Side-chain swaps in a minibinder for (3R)-hydroxymyristoyl-ACP dehydratase

Target, from Telmatospirillum sp.: MTAPPPVRAVSRPAPGSALVLLDLPADHPAFAGHFPGRPVLPGVLQTHWALALGDELLGTGCRAAGDFQVKFRRVIGPGAGLELHLHHDADRRSLTFEYRQDGETAAQGRVRLDGAAP

Starting binder, 90 residues: GPKPPEVIVLGPDLEFFFVSDEDEYNFVIRAKRPKGAEILQALRIVLDYVEMFNAGGDYEITVTITKRLIKDDDGDEVIEFKLHVRIEKV

Co-folded model of the target and the binder:
């Protein structure tokens, strides 16, 4: 899986929460072959990056996801200003995430954390 | 219309089923010893297919994955992932 792009900034607006600012240039490997003439960030990478950054920043330990649901509302294209909002609810054993681009929700999801590493 | 599941065997420990009904796609993955990378790769194949038709952004895509422990026809314990993909025009 393609690694997350370099993080431009992180803020922590609340306990268990992180806001991650990502820059996603058009030549990023995530767009290779997906799709010619119309770069679209793959939904699997959106999910993978949310899990990876949730573990790094919020300590979820979630390499092995349990049940989850993700809704992809808008295509994410190249550009600056991609926001990833993360929240870890330890009591519910869940990670929720939301990608925002251009002031709109592009994707959102919830993952149950089984706790086992890959 | 609804079709019986098609089984695709990806390896000795991994089976992939495809079921399509109207505007929904159901995929079933069964594995005796699933690895996270293999499950994500199966999810990638499904999403790349659906996303190719949605490159213009006219549709919302909802993916739900549920996981359960079952026994196969030989009585072996396997983990089943059911991937439900729903596509809705916006």
């Amino acid at each position: 899986m393609t690694a997350p792009p370099p993080v431009r900034a992180v803020s922590r607006p609340a306990p268990g929460s992180a806001l991650v600012l990502l820059d996603l240039p058009a030549d990023h490997p995530a767009f290779a072959g997906h799709f010619p003439g119309r770069p679209v960030l793959p939904g699997v990478l959106q999910t993978h990056w949310a899990l990876a950054l949730g573990d790094e920043l919020l300590g979820t330990g979630c390499r092995a996801a349990g049940d989850f649901q993700v809704k992809f509302r808008r295509v994410i294209g190249p550009g600056a200003g991609l926001e990833l909002h993360l929240h870890h609810d330890a009591d519910r054993r869940s990670l929720t995430f939301e990608y925002r681009q251009d002031g709109e929700t592009a994707a959102q999801g919830r993952v149950r954390l089984d706790g086992a590493a890959p | 219309g609804p079709k019986p599941p098609e089984v695709i065997v990806l390896g000795p420990d991994l089976e992939f089923f495809f079921v399509s009904d109207e505007d929904e796609y159901n995929f079933v993955i069964r594995a005796k010893r699933p690895k996270g990378a293999e499950i994500l790769q199966a999810l990638r194949i499904v999403l790349d297919y659906v996303e190719m038709f949605n490159a213009g952004g006219d549709y919302e895509i909802t993916v739900t994955i549920t996981k359960r422990l079952i026994k196969d026809d030989d009585g072996d314990e396997v983990i089943e992932f059911k991937l439900h993909v729903r596509i809705e025009k916006v």

The binder's first helix lay against target H34, F35 and P42 to V44, while its third strand paired with the target strand from D67 to F72. All structures and binding outcomes here were computed, and none was measured. Each mutant was built from, and compared with, the best design so far.

1. The first mutant combined L to Q at position 47, E to D at 60, I to K at 61 and T to V at 64. These had touched, respectively, target G43, V44 and F72; R73; F72; and Q69. It showed reduced predicted binding. The binder shifted, its strand paired in a different register and several helix contacts vanished, though no single swap could be blamed.

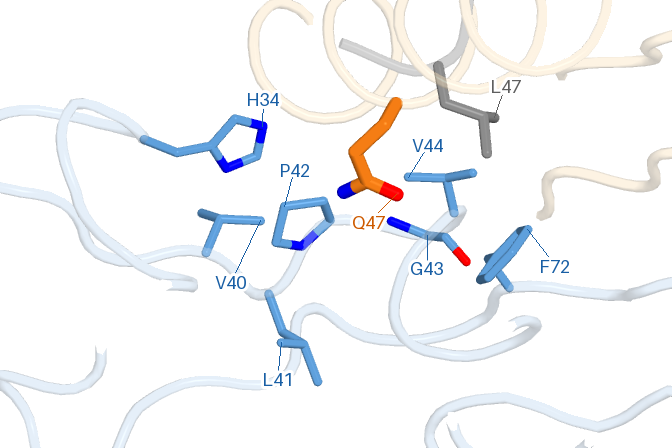
L to Q at position 47 near target G43, V44 and F72, with the old side chain gray, the new one orange and target residues blue. The close-ups each come from a single predicted structure, whose polar contacts are dashed; the text goes by what most predictions agree on, which may be fewer bonds.

2. E to D at position 60 shortened a side chain that formed a salt bridge with target R73. Modelled binding was poorer. The aspartate bridged to both target K71 and R73, so the contacts did not explain the loss.

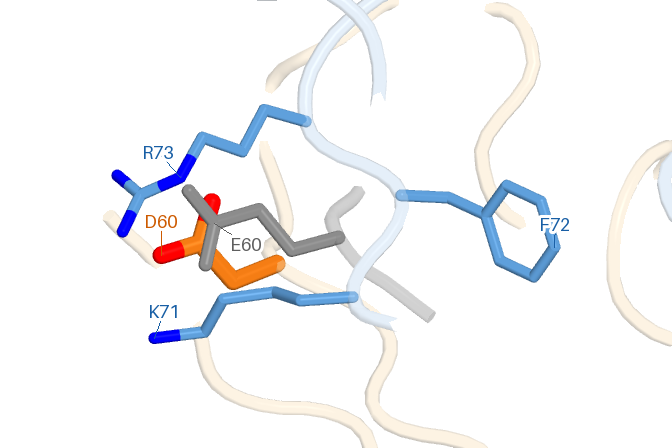
E to D at position 60, with target K71 and R73.

3. Next came L to V at position 40, N to D at 54 and E to Q at 60. The old residues had rested on target V44, grazed V75 and paired with R73, respectively. Given these swaps, the binder was expected to bind far worse. Binder Q60 hydrogen-bonded to target R73 but lacked a charge, and V40 touched target M1 instead of V44. Either change may have contributed.

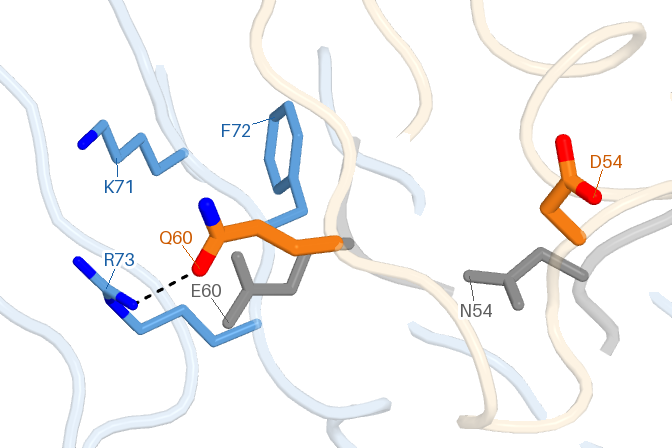
E to Q at position 60 and N to D at 54, with target K71, F72 and R73.

4. This mutant had L to M at position 43, E to H at 51 and I to F at 61. Binder L43 had touched target V44, and I61 target F72, while E51 hydrogen-bonded to target H34 and the G43 backbone. Predicted binding fell. Binder F61 kept the backbone pairing, but M43 lost contact and H51 made neither hydrogen bond, a plausible cost.

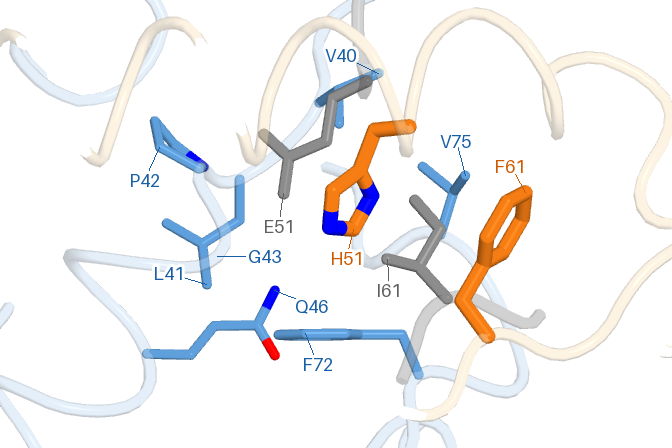
E to H at position 51 and I to F at 61, with target P42, G43 and F72.

5. L to V at position 47 trimmed a side chain nestled against target G43, V44 and F72. The mutant had poorer computed binding. Valine only brushed target G43, probably being too short to fill this nonpolar spot.

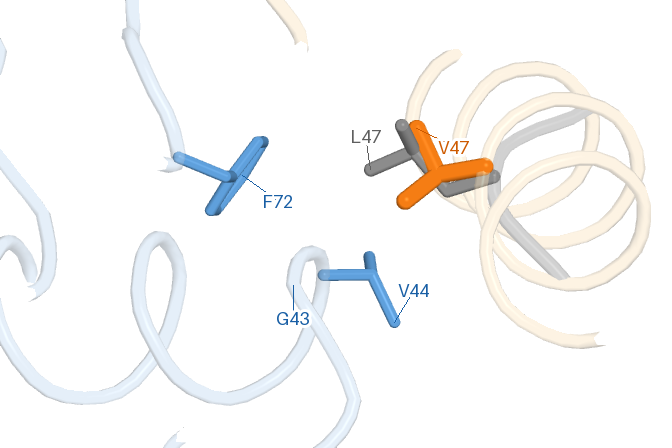
L to V at position 47, with target G43, V44 and F72.

6. The swaps were L to Y at position 43, D to T at 48, E to D at 51 and T to Q at 64. Position 43 had touched target V44, while 48 and 51 hydrogen-bonded to target H34, and 64 to target Q69. The model suggested this mutant would bind about the same, and it was not kept. Binder D51 preserved the glutamate's hydrogen bonds, which may have mattered more than those lost at 48 and 64.

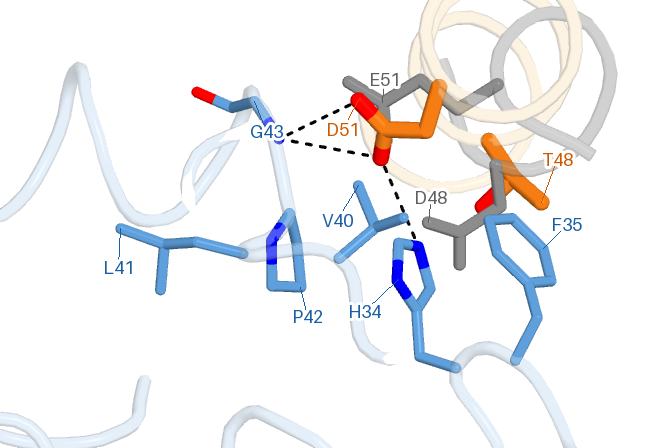
E to D at position 51 and D to T at 48, with target H34, F35 and G43.

7. E to F at position 51 replaced the acid that bonded to target H34 and the G43 backbone. Predicted binding was reduced. The ring leaned on target F35, G43 and F72, but that apparently could not make up for the missing hydrogen bonds.

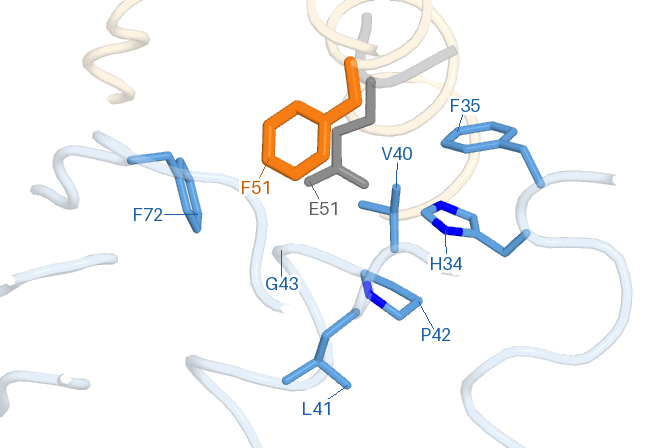
E to F at position 51, with target H34, F35, G43 and F72.

8. L to H at position 47 again changed the residue facing target G43, V44 and F72. Modelled binding was much poorer. Histidine gained a hydrogen bond to the target G43 backbone but no longer reached F72. A polar ring probably suited this spot less than a flexible hydrocarbon.

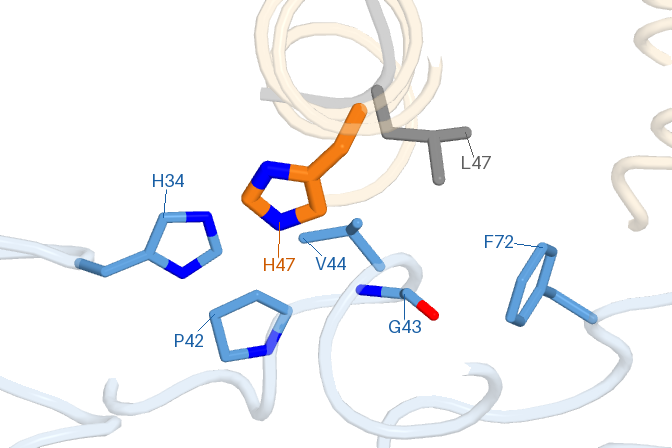
L to H at position 47, with target P42, G43, V44 and F72.

9. I to F at position 65 enlarged a residue that lay against target F68 and paired with its backbone. This mutant was expected to bind better and became the best design so far. Both interactions persisted, and binder V63 gained contact with target F72, although some helix packing was lost. The aromatic ring may have covered target F68 more fully.

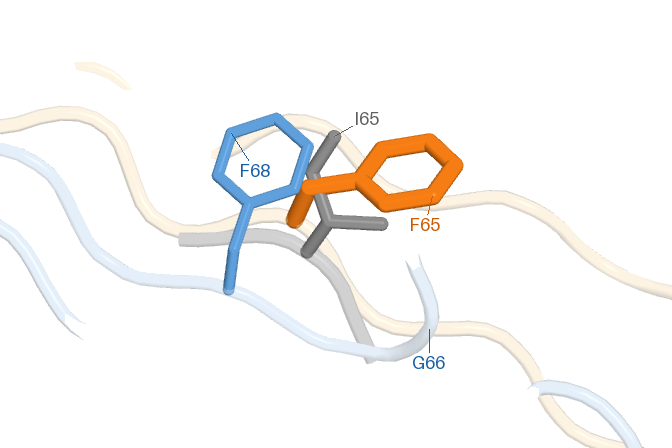
I to F at position 65, with target G66 and F68.

10. With F65 in place came R to Q at position 44, A to E at 55, V to L at 63 and R to Q at 68. Position 44 had touched target V44, 55 grazed R38, 63 met V70 and F72, and 68 had no stable partner. Predicted binding dropped. The new residues made much the same contacts, leaving the cause unclear.

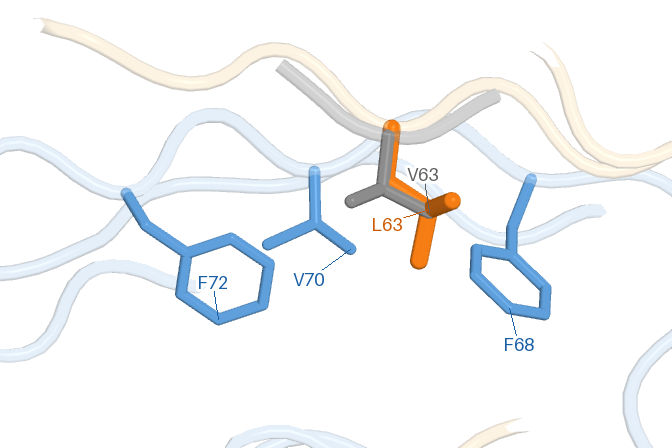
V to L at position 63, with target F68, V70 and F72.

11. E to K at position 60 reversed a charge lying against target K71 and R73. Computed binding was far poorer. The model found no reliable placement for the binder, consistent with repulsion between the lysine and those basic residues.

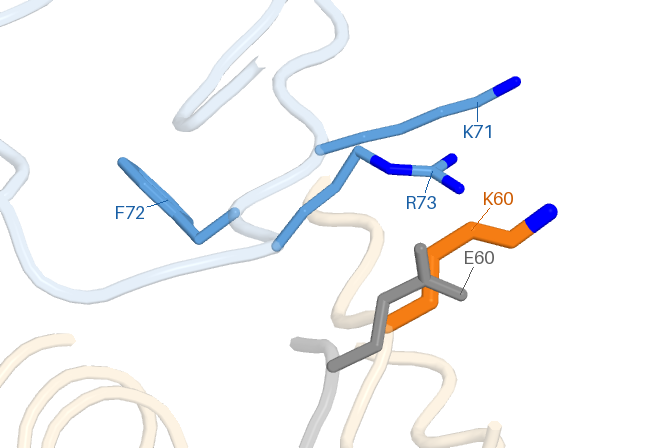
E to K at position 60, with target K71 and R73.

12. T to D at position 62 replaced a residue resting on target Q69. The mutant was expected to bind worse. The aspartate formed a salt bridge with target K71, but binder T64 lost its hydrogen bond to target Q69, perhaps an unfavorable trade.

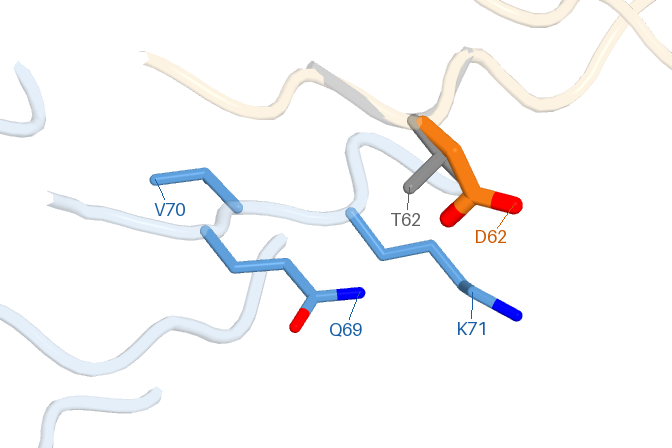
T to D at position 62, with target Q69 and K71.

13. This mutant combined N to L at position 54, A to L at 55 and T to D at 62. Binder N54 had only skimmed target V75, and A55 target R38, V40 and V75, while T62 touched target Q69. Predicted binding improved, and all three swaps were carried forward. Binder L54 reached target F72 and V75, L55 met target F35 and R38, and D62 and E88 both bridged to target K71. Since D62 alone had scored worse, the leucines' added nonpolar contact probably drove the gain, though neither was tested singly.

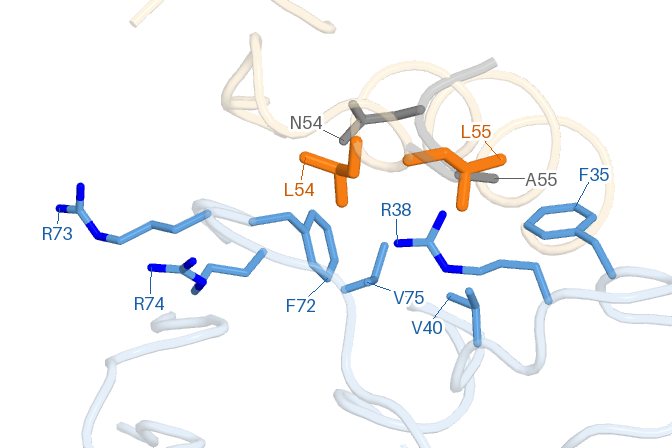
A to L at position 55 and N to L at 54, with target F35, R38, F72 and V75.

14. I to V at position 61 shortened a residue whose backbone paired with target F72. Modelled binding was essentially unchanged, so the mutant was set aside. The pairing survived, suggesting that the extra methyl group added little.

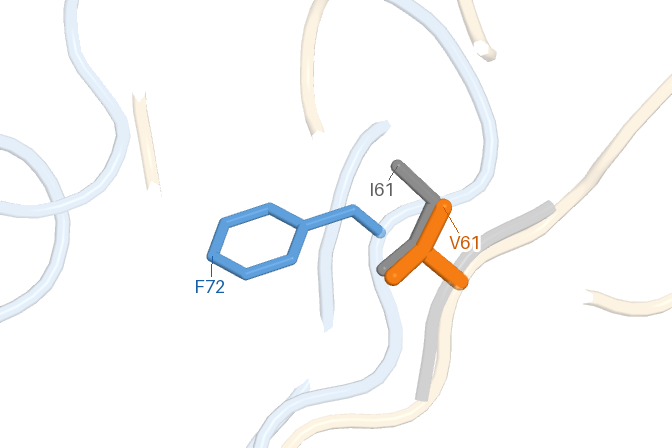
I to V at position 61, with target F72.

15. Next were L to Q at position 47, D to E at 48 and D to S at 62, which had engaged target V44, H34 and K71, respectively. With these, the binder was expected to bind worse. Binder E48 lost the hydrogen bond to target H34, S62 lost the salt bridge, and Q47 put a polar group against target V44. Any of these could have hurt.

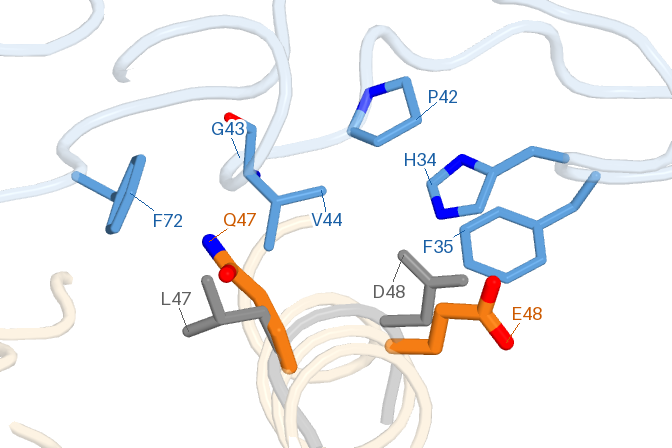
L to Q at position 47 and D to E at 48, with target H34, G43 and V44.

16. R to H at position 44 replaced a long side chain lying across target P42 and V44. The mutant showed reduced predicted binding. Histidine touched only target V44, possibly for lack of reach.

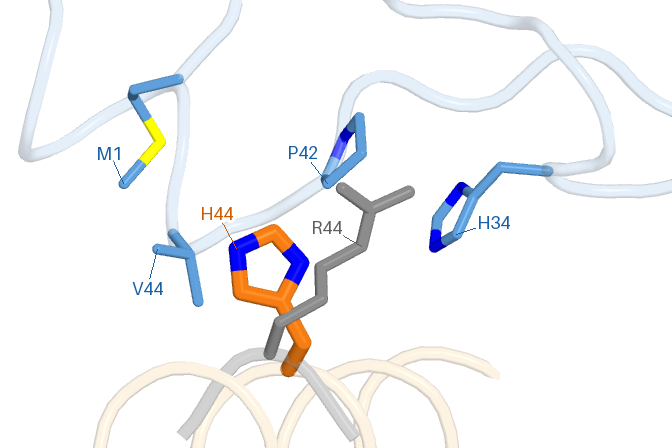
R to H at position 44, with target P42 and V44.

17. The swaps were G to K at position 36, E to D at 51, M to Q at 52 and I to V at 61. Position 36 had no lasting contact, 51 met target P42 and G43, 52 touched F35, and 61 paired with F72. Computed binding was better, making this the best design so far. Binder D51 regained the hydrogen bond to target H34 and the F35 contact, both by then missing with glutamate. Binder L47 and V50 now met target F72, while K36 grazed P118 and Q52 and V61 kept their partners. The shorter acid may have fitted better, but its effect was not isolated.

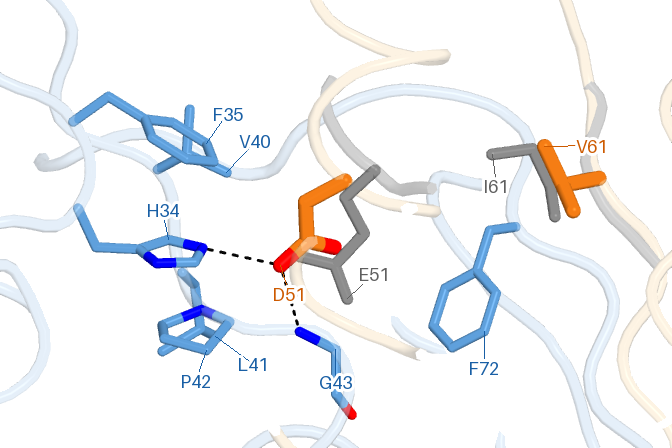
E to D at position 51 and I to V at 61, with target H34, F35, G43 and F72.

18. This mutant had R to A at position 44, V to A at 63, K to P at 67 and F to L at 81. The old residues had touched, respectively, target V44; V70 and F72; D67; and, faintly, A117. It was expected to bind far worse. Binder A63 no longer reached target F72, and P67, lacking a backbone NH, lost the hydrogen bond to target D67. Both losses plausibly loosened the strand's grip.

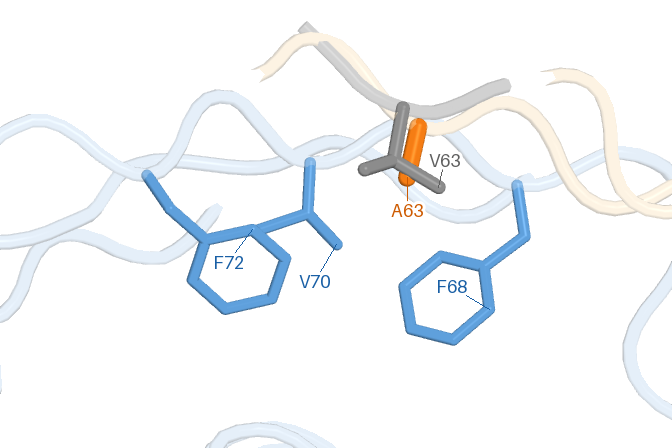
V to A at position 63, with target F68, V70 and F72.

Mutant 17 was the best overall, with a confidently modelled interface and far better predicted binding than the start. It carried K36, D51, Q52, L54, L55, V61, D62 and F65.

Final binder: GPKPPEVIVLGPDLEFFFVSDEDEYNFVIRAKRPKKAEILQALRIVLDYVDQFLLGGDYEVDVTFTKRLIKDDDGDEVIEFKLHVRIEKV

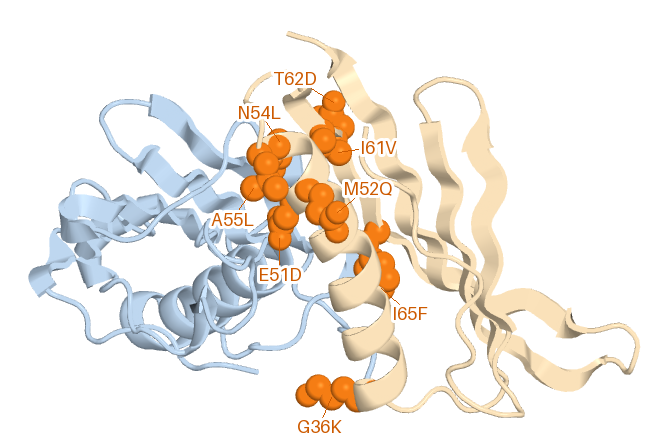
The final complex, with the target pale blue, the binder pale orange and side chains that differ from the start as orange spheres.

For this target, the predictions favored a binder strand paired through its backbone at positions 61, 63, 65 and 67. They favored phenylalanine at 65 against target F68, and glutamate at 60 beside target K71 and R73. Position 61 took valine or isoleucine, while aspartate at 62 appeared in an improved design only alongside L54 and L55.

On the binder helix, they favored leucine at 47 over target G43, V44 and F72, and an acid at 51 to hydrogen-bond with target H34 and G43. Leucines at 54 and 55 covered target F72 and F35, and arginine was preferred to histidine at 44. The predictions argued against a positive charge at 60, shorter or polar residues at 47, aromatic rings at 51 and, less certainly, alanine at 63 or proline at 67.